Researcher: The target is a tRNA nuclease CdiA C-terminal domain-containing protein from Cyanophyceae.

Target sequence: MVNNGTNQTPKQNSANCGSIDESERAFGATERAIAEFLEREGKNVKALAEKTDGGRNPDAEVDGKPTEFKSLDFGATSATVKNQINNSIRRGGQARDIIIDARTSGLIESEAERGLERAKNITRGKIDRVRIIGDRYDITFTDFQ

Starting minibinder: NEKEEKEERYKILMKIMMRILKKLKKLEEKSDTEDEEEYEKLQKKYKKLNKKNKKVIKKLNKVAKELGLPLIQIRDN

This is the structural model for those sequences.
């Protein structure tokens, strides 16, 4: 894609290009699939190292915001979505954003939405946003209590 | 013949996978509990059964490849 701006805006500084920063640690394969998806959207993704004191870090920062990455196995259902969100909360994670990669899970959009709705009341102010990236759908839910 | 034998093996593995998926779904539905000990027990059962299903899917994929059928992606680790 060639973008020849006539107004002298440098494209090499381009905020439109995403990045993946693995200087603290490398992403695992399922995390990298999410990071690459986000990078293609132009987001800056940083893998966060685990704390040395046994405390939990989020998996990543996405444009500076702490974010948990989840990947669903084939055969996932609405209960799987709810359980993944619940697991994130139970583990004492510090991220208020969760990105769930459901692209190879077979989870259809209506079941993903149902899973988010089922999780609505269990988050008790700990989660701001959950995004589910599925096969030909991409939904974001913010109506958590 | 060999093609028919591979097709029968594919059907058997598919049935096994579907049975395990049904059990996994039941375990996840039961995980909607506030009893912490029960939750942890169900998560351990889920983890073991899910690992078994990934092994079944790997066998299913080998047969599917020989038959020119789509593969099921497995997310290890």
């Amino acid at each position: 894609m060639v973008n020849n701006g006539t107004n002298q805006t440098p494209k090499q500084n381009s905020a439109n290009c995403g990045s993946i920063d693995e200087s603290e640690r490398a992403f695992g394969a399922t995390e990298r699939a999410i990071a690459e998806f986000l990078e293609r959207e132009g987001k800056n993704v940083k893998a966060l190292a685990e704390k040395t004191d046994g405390g939990r870090n989020p998996d990543a920062e996405v444009d500076g915001k702490p974010t948990e990455f989840k990947s669903l196995d084939f055969g996932a259902t609405s209960a799987t979505v709810k359980n993944q969100i619940n697991n994130s909360i139970r583990r004492g994670g510090q991220a208020r954003d969760i990105i769930i990669d459901a692209r190879t899970s077979g989870l259809i959009e209506s079941e993903a939405e149902r899973g988010l709705e089922r999780a609505k009341n269990i988050t008790r102010g700990k989660i701001d946003r959950v995004r589910i990236i599925g096969d030909r759908y991409d939904i974001t839910f913010t109506d958590f209590q | 013949n060999e093609k028919e034998e591979k097709e029968e093996r594919y059907k058997i593995l598919m049935k096994i996978m579907m049975r395990i998926l049904k059990k996994l779904k039941k375990l996840e539905e039961k995980s909607d509990t506030e009893d912490e000990e029960e939750y942890e027990k169900l998560q351990k059962k889920y983890k073991k059964l899910n690992k078994k299903n990934k092994k079944v899917i790997k066998k299913l994929n080998k047969v599917a490849k020989e038959l020119g059928l789509p593969l099921i992606q497995i997310r290890d680790n």

Modeller: Every structure and effect on binding here is a model's prediction, with no measurement behind it.

Researcher: The binder's loop residue I72 packs against target F74. Is I72→S likely to harm binding?

Modeller: Yes, likely severely. The mutant has no reliable predicted pose. A small, polar serine probably cannot replace isoleucine's hydrophobic contact with the ring. The starting design remains the running best.

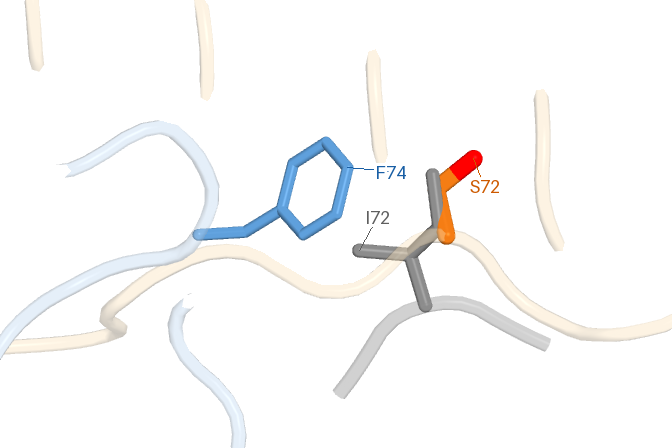
I72→S laid onto the earlier pose by target F74, with the old side chain gray, the new one orange and target residues blue. Each close-up shows one of several predicted models, with close polar atoms joined by dashes; a bond that most other predictions lack is treated as absent in the text.

Researcher: In that loop, R75 packs on target T30, forms a salt bridge with D101 and hydrogen-bonds to T104. Can R75→N be regarded as beneficial?

Modeller: Yes, it is predicted to help, and joins the running best. Asparagine keeps T30 and trades the other contacts for hydrogen bonds to target D73 and the L72 backbone, which its short amide seems well placed to make. Binder E40 also gains a salt bridge with target R91.

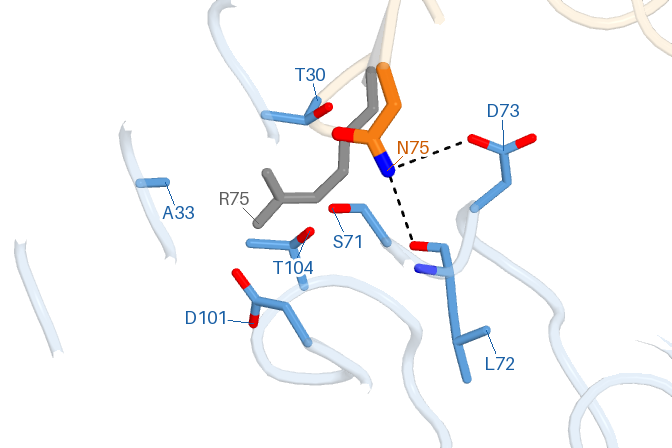
R75→N with target T30, L72, D73, D101 and T104.

Researcher: On the first helix, L21 packs against target F74 and G75, and E29 pairs with target R118. Do L21→I and E29→D together weaken the hold?

Modeller: Yes, the predicted hold is far weaker. Isoleucine keeps only F74, and aspartate just grazes target A79 and R118. Binder K54 loses its salt bridge to target D73, and new contacts, including binder D32 with R118, don't compensate. Either mutation could be responsible.

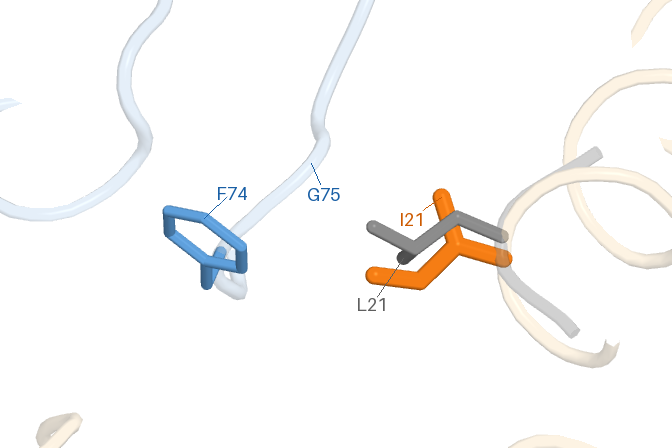
L21→I with target F74 and G75.

Researcher: Is E29→L alone, at that R118 salt bridge, likely to be harmful?

Modeller: Yes, likely harmful. Leucine only brushes target A79 and R118, and the loss of the charge pair probably explains the decline.

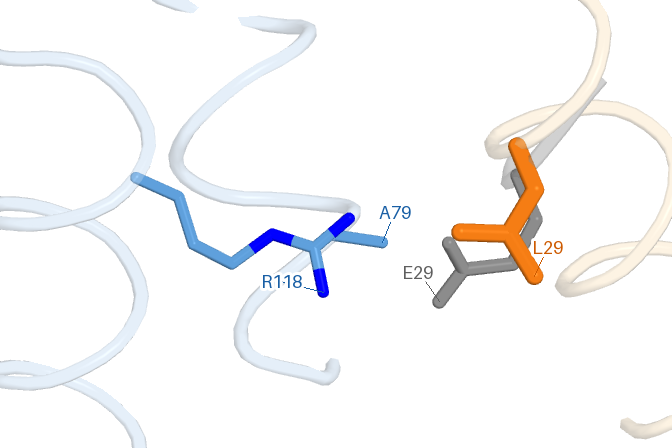
E29→L with target A79 and R118.

Researcher: Can E29→Q with N75→H be considered beneficial? One position pairs with target R118, the other contacts target T30, L72 and D73.

Modeller: No, the pair is predicted to be very detrimental. Neutral glutamine finds no lasting contact. Histidine rests on T30 and D73 and bonds to target T104, but loses both of asparagine's hydrogen bonds. Both sets of losses may contribute.

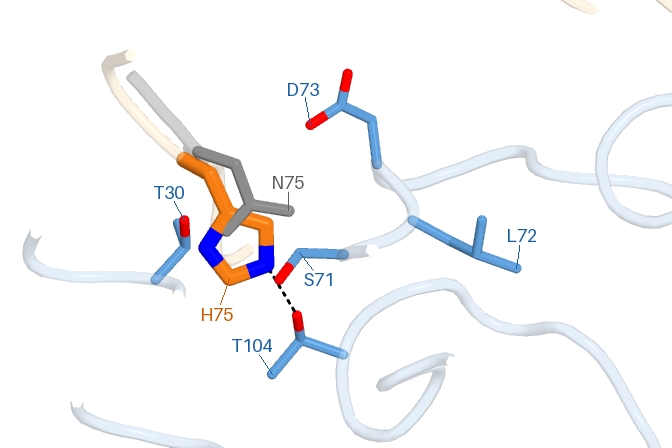
N75→H with target T30, L72, D73 and T104.

Researcher: Does N75→S, at that same T30, L72 and D73 site, loosen the hold?

Modeller: Yes, the modelled hold is reduced. Serine hydrogen-bonds to target D73 through both side chain and backbone, but seems too short to keep T30 and L72 as well.

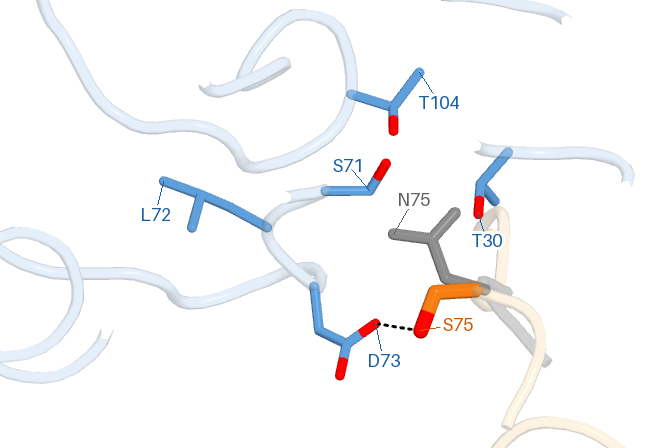
N75→S with target T30, L72 and D73.

Researcher: Is N75→P with D76→E likely to be harmful? N75 has those same contacts, while D76 has no steady partner.

Modeller: Yes, likely very harmful. Proline packs on target T104, and glutamate only skims target A29 and T30. Proline cannot donate hydrogen bonds and constrains the loop, a plausible cause, though the two mutations aren't separated.

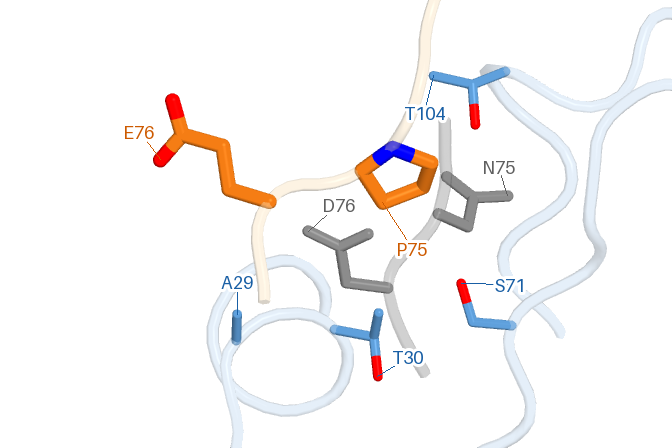
N75→P and D76→E with target A29, T30, S71 and T104, the old binder laid onto the new pose.

Researcher: L21 lies against target F74 and G75. Can L21→F be counted as beneficial?

Modeller: No, it is predicted to do major damage, and the binder's placement becomes uncertain. The rigid ring may be too bulky for the space leucine fills.

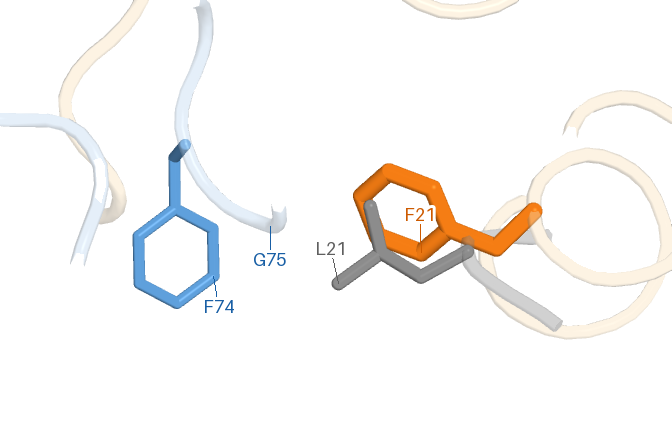
L21→F with target F74 and G75.

Researcher: Y39, on the second helix, hydrogen-bonds to target N87 and packs on R90, while E29 pairs with target R118. Do E29→D and Y39→I weaken the hold?

Modeller: Yes, the expected hold drops sharply. Isoleucine keeps R90 but has no hydroxyl for N87, and aspartate loses R118, barely reaching target A79. Binder L21 also loses target G75, and binder E40 loses target R91. The blame can't be assigned to one mutation.

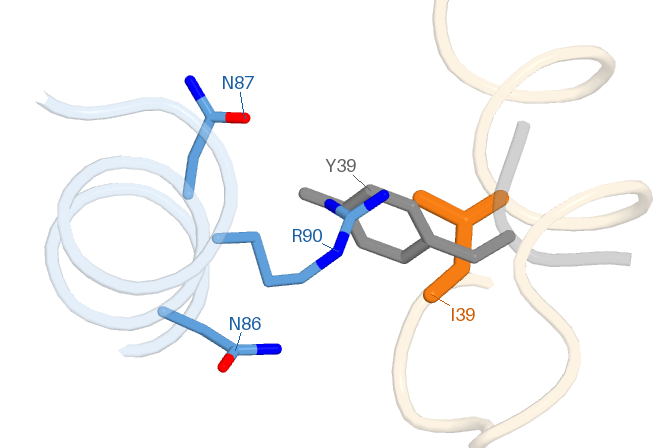
Y39→I with target N86, N87 and R90.

Researcher: Is L21→M, again facing target F74 and G75, likely to hurt?

Modeller: Yes, it likely does. Methionine keeps F74 but not G75, and binder E40's bridge to target R91 disappears. Leucine's shape seems to matter here, beyond being hydrophobic.

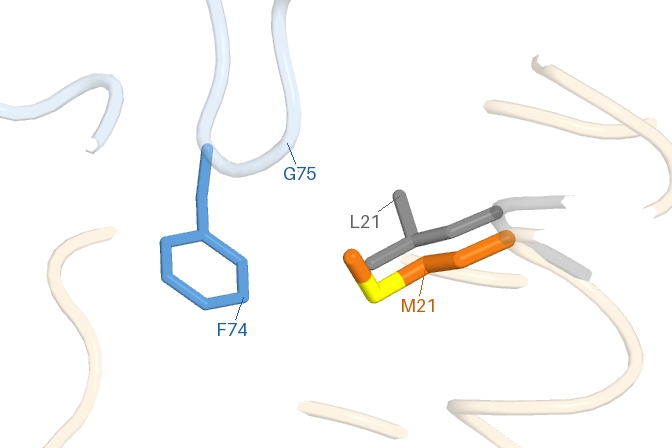
L21→M with target F74 and G75.

Researcher: The binder's last residue, N77, hydrogen-bonds to target T30. Can N77→D be regarded as beneficial?

Modeller: Yes, the prediction improves, and the running best takes it on. Aspartate keeps the hydrogen bond and also packs against T30. A carboxylate may be the better acceptor for that threonine.

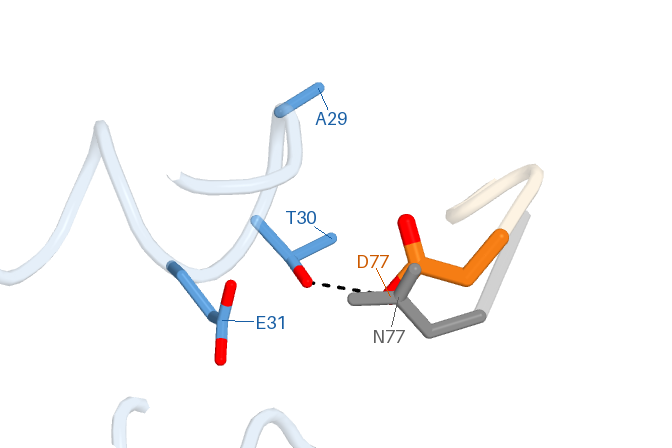
N77→D with target A29, T30 and E31.

Researcher: K41 has no steady target contact, and Q73 packs on target T104. Do K41→E and Q73→V reduce the hold?

Modeller: No, the predicted hold becomes firmer, and both enter the running best. E41 still has no steady partner, and valine still packs on T104, so the contacts don't explain the gain. Valine may fit more snugly, or the charge reversal may help indirectly.

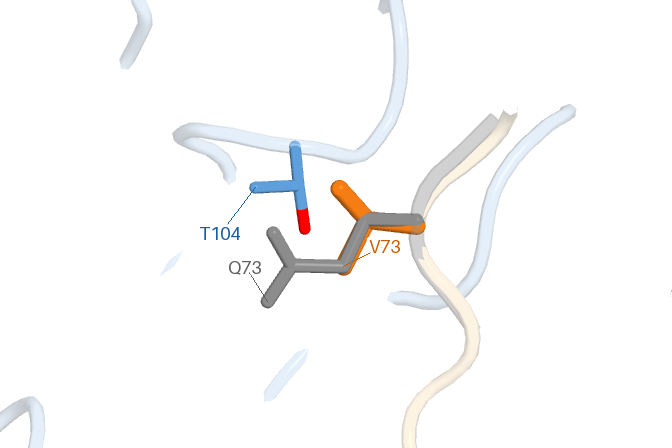
Q73→V with target T104.

Researcher: Is V73→L, at that T104 contact, likely to be harmful?

Modeller: Yes, likely by a wide margin. Leucine still packs on T104, but binder N75 loses its hydrogen bond to target D73. The longer side chain may nudge the loop out of position.

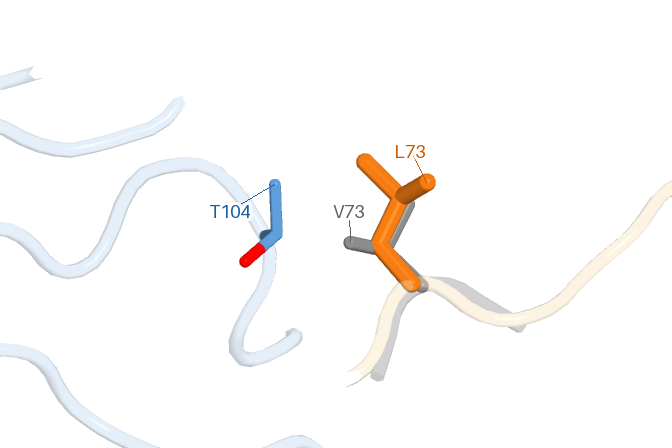
V73→L with target T104.

Researcher: N50, on the second helix, hydrogen-bonds to target D73. Can N50→W be considered beneficial?

Modeller: No, it is predicted to be strongly detrimental. Tryptophan merely packs on D73, binder K54 loses its salt bridge there, and binder K47 comes close to the like-charged target R91. The large ring probably disrupts the polar contacts around that aspartate.

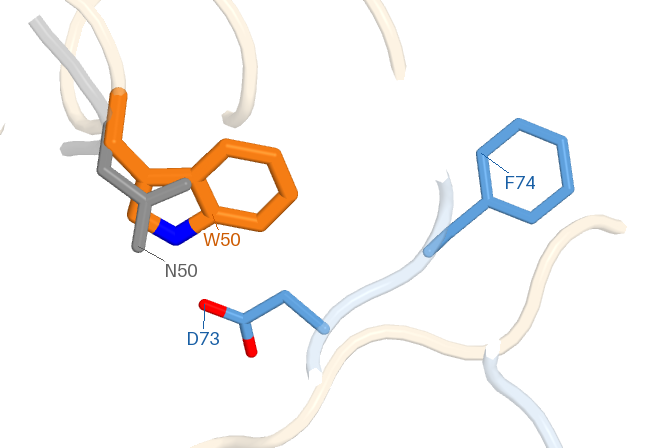
N50→W with target D73 and F74.

Researcher: E29 now packs on target A79 as well as pairing with R118, and Y46 has no steady contact. Do E29→D and Y46→N weaken the hold?

Modeller: Yes, the computed hold is reduced. Aspartate keeps R118 this time but loses A79, and N46 finds no partner. Hydrogen bonds from binder E28 to target N83 and binder N50 to target D73 also go. Every mutant with D29 so far does worse, suggesting that length matters, but each carries a second mutation.

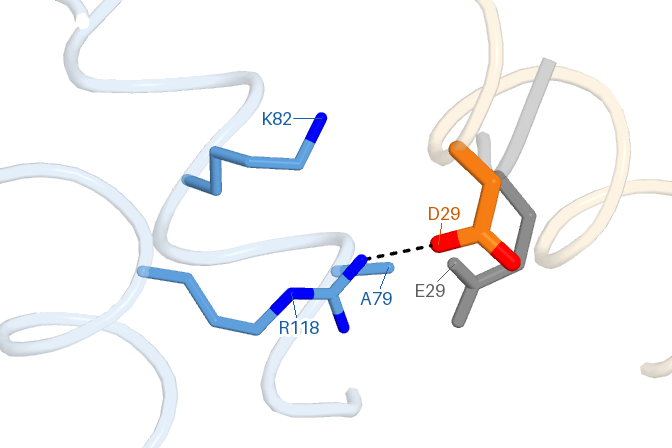
E29→D with target A79, K82 and R118.

Researcher: Loop residue L71 makes no lasting contact with the target. Is L71→Q likely to be harmful?

Modeller: No, likely neutral. Glutamine makes no lasting contact either, which probably explains the tolerance. The running best keeps leucine.

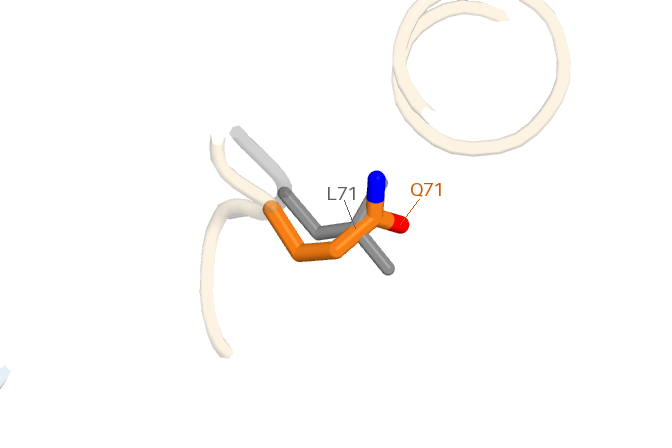
L71→Q, with no target residue close enough to draw.

Researcher: V73 packs on target T104. Can V73→E be regarded as beneficial?

Modeller: No, it is predicted to be detrimental. Glutamate still packs on T104, so the contacts give no clear reason. A compact, uncharged side chain may simply suit this spot.

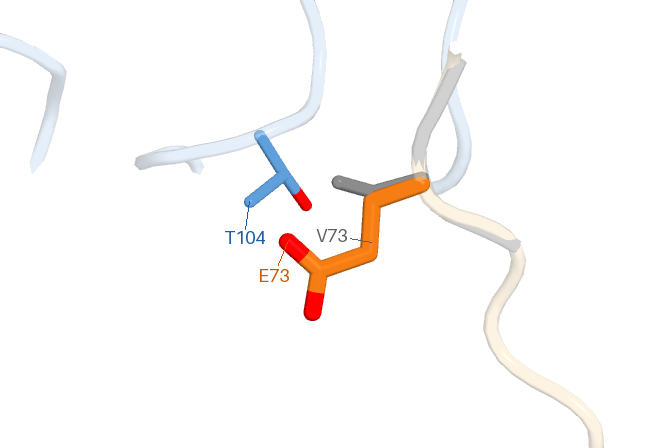
V73→E with target T104.

Researcher: Which design is best overall?

Modeller: The one carrying K41→E, Q73→V, R75→N and N77→D. It is predicted to bind far better than the start, with a confidently modelled interface.

Final sequence: NEKEEKEERYKILMKIMMRILKKLKKLEEKSDTEDEEEYEELQKKYKKLNKKNKKVIKKLNKVAKELGLPLIVINDD

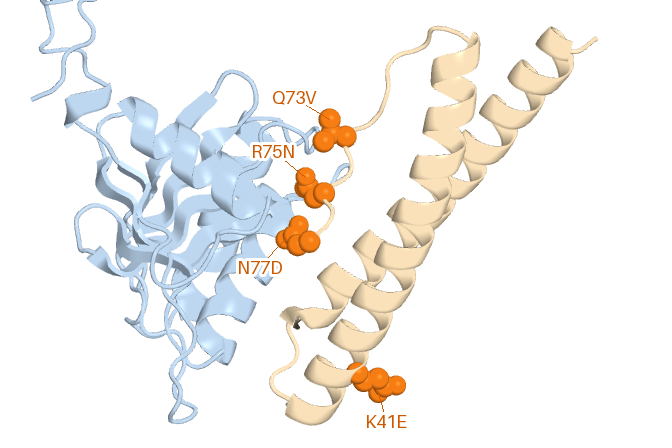
The final complex, with the target pale blue, the binder pale orange and side chains that differ from the start as orange spheres.

Researcher: What does this target want from a binder?

Modeller: The predictions favor hydrophobic packing around target F74, supplied by binder M17, L21 and I72, with leucine at 21 also reaching target G75. They favor polar partners for target D73, supplied by binder N50, K54 and N75.

The target's basic residues meet acidic ones: binder E29 pairs with R118, D32 with K82 and E36 with R90, though of these only E29 is varied. Binder Y39 adds packing on target R90 and a hydrogen bond to N87. In the binder's closing loop, the preferences are a compact valine at 73 against target T104, asparagine at 75, and aspartate at 77 against target T30.

The predictions argue against reshaping L21, putting serine at 72 or tryptophan at 50, lengthening V73, and removing the charge at 29 or, less certainly, shortening that side chain.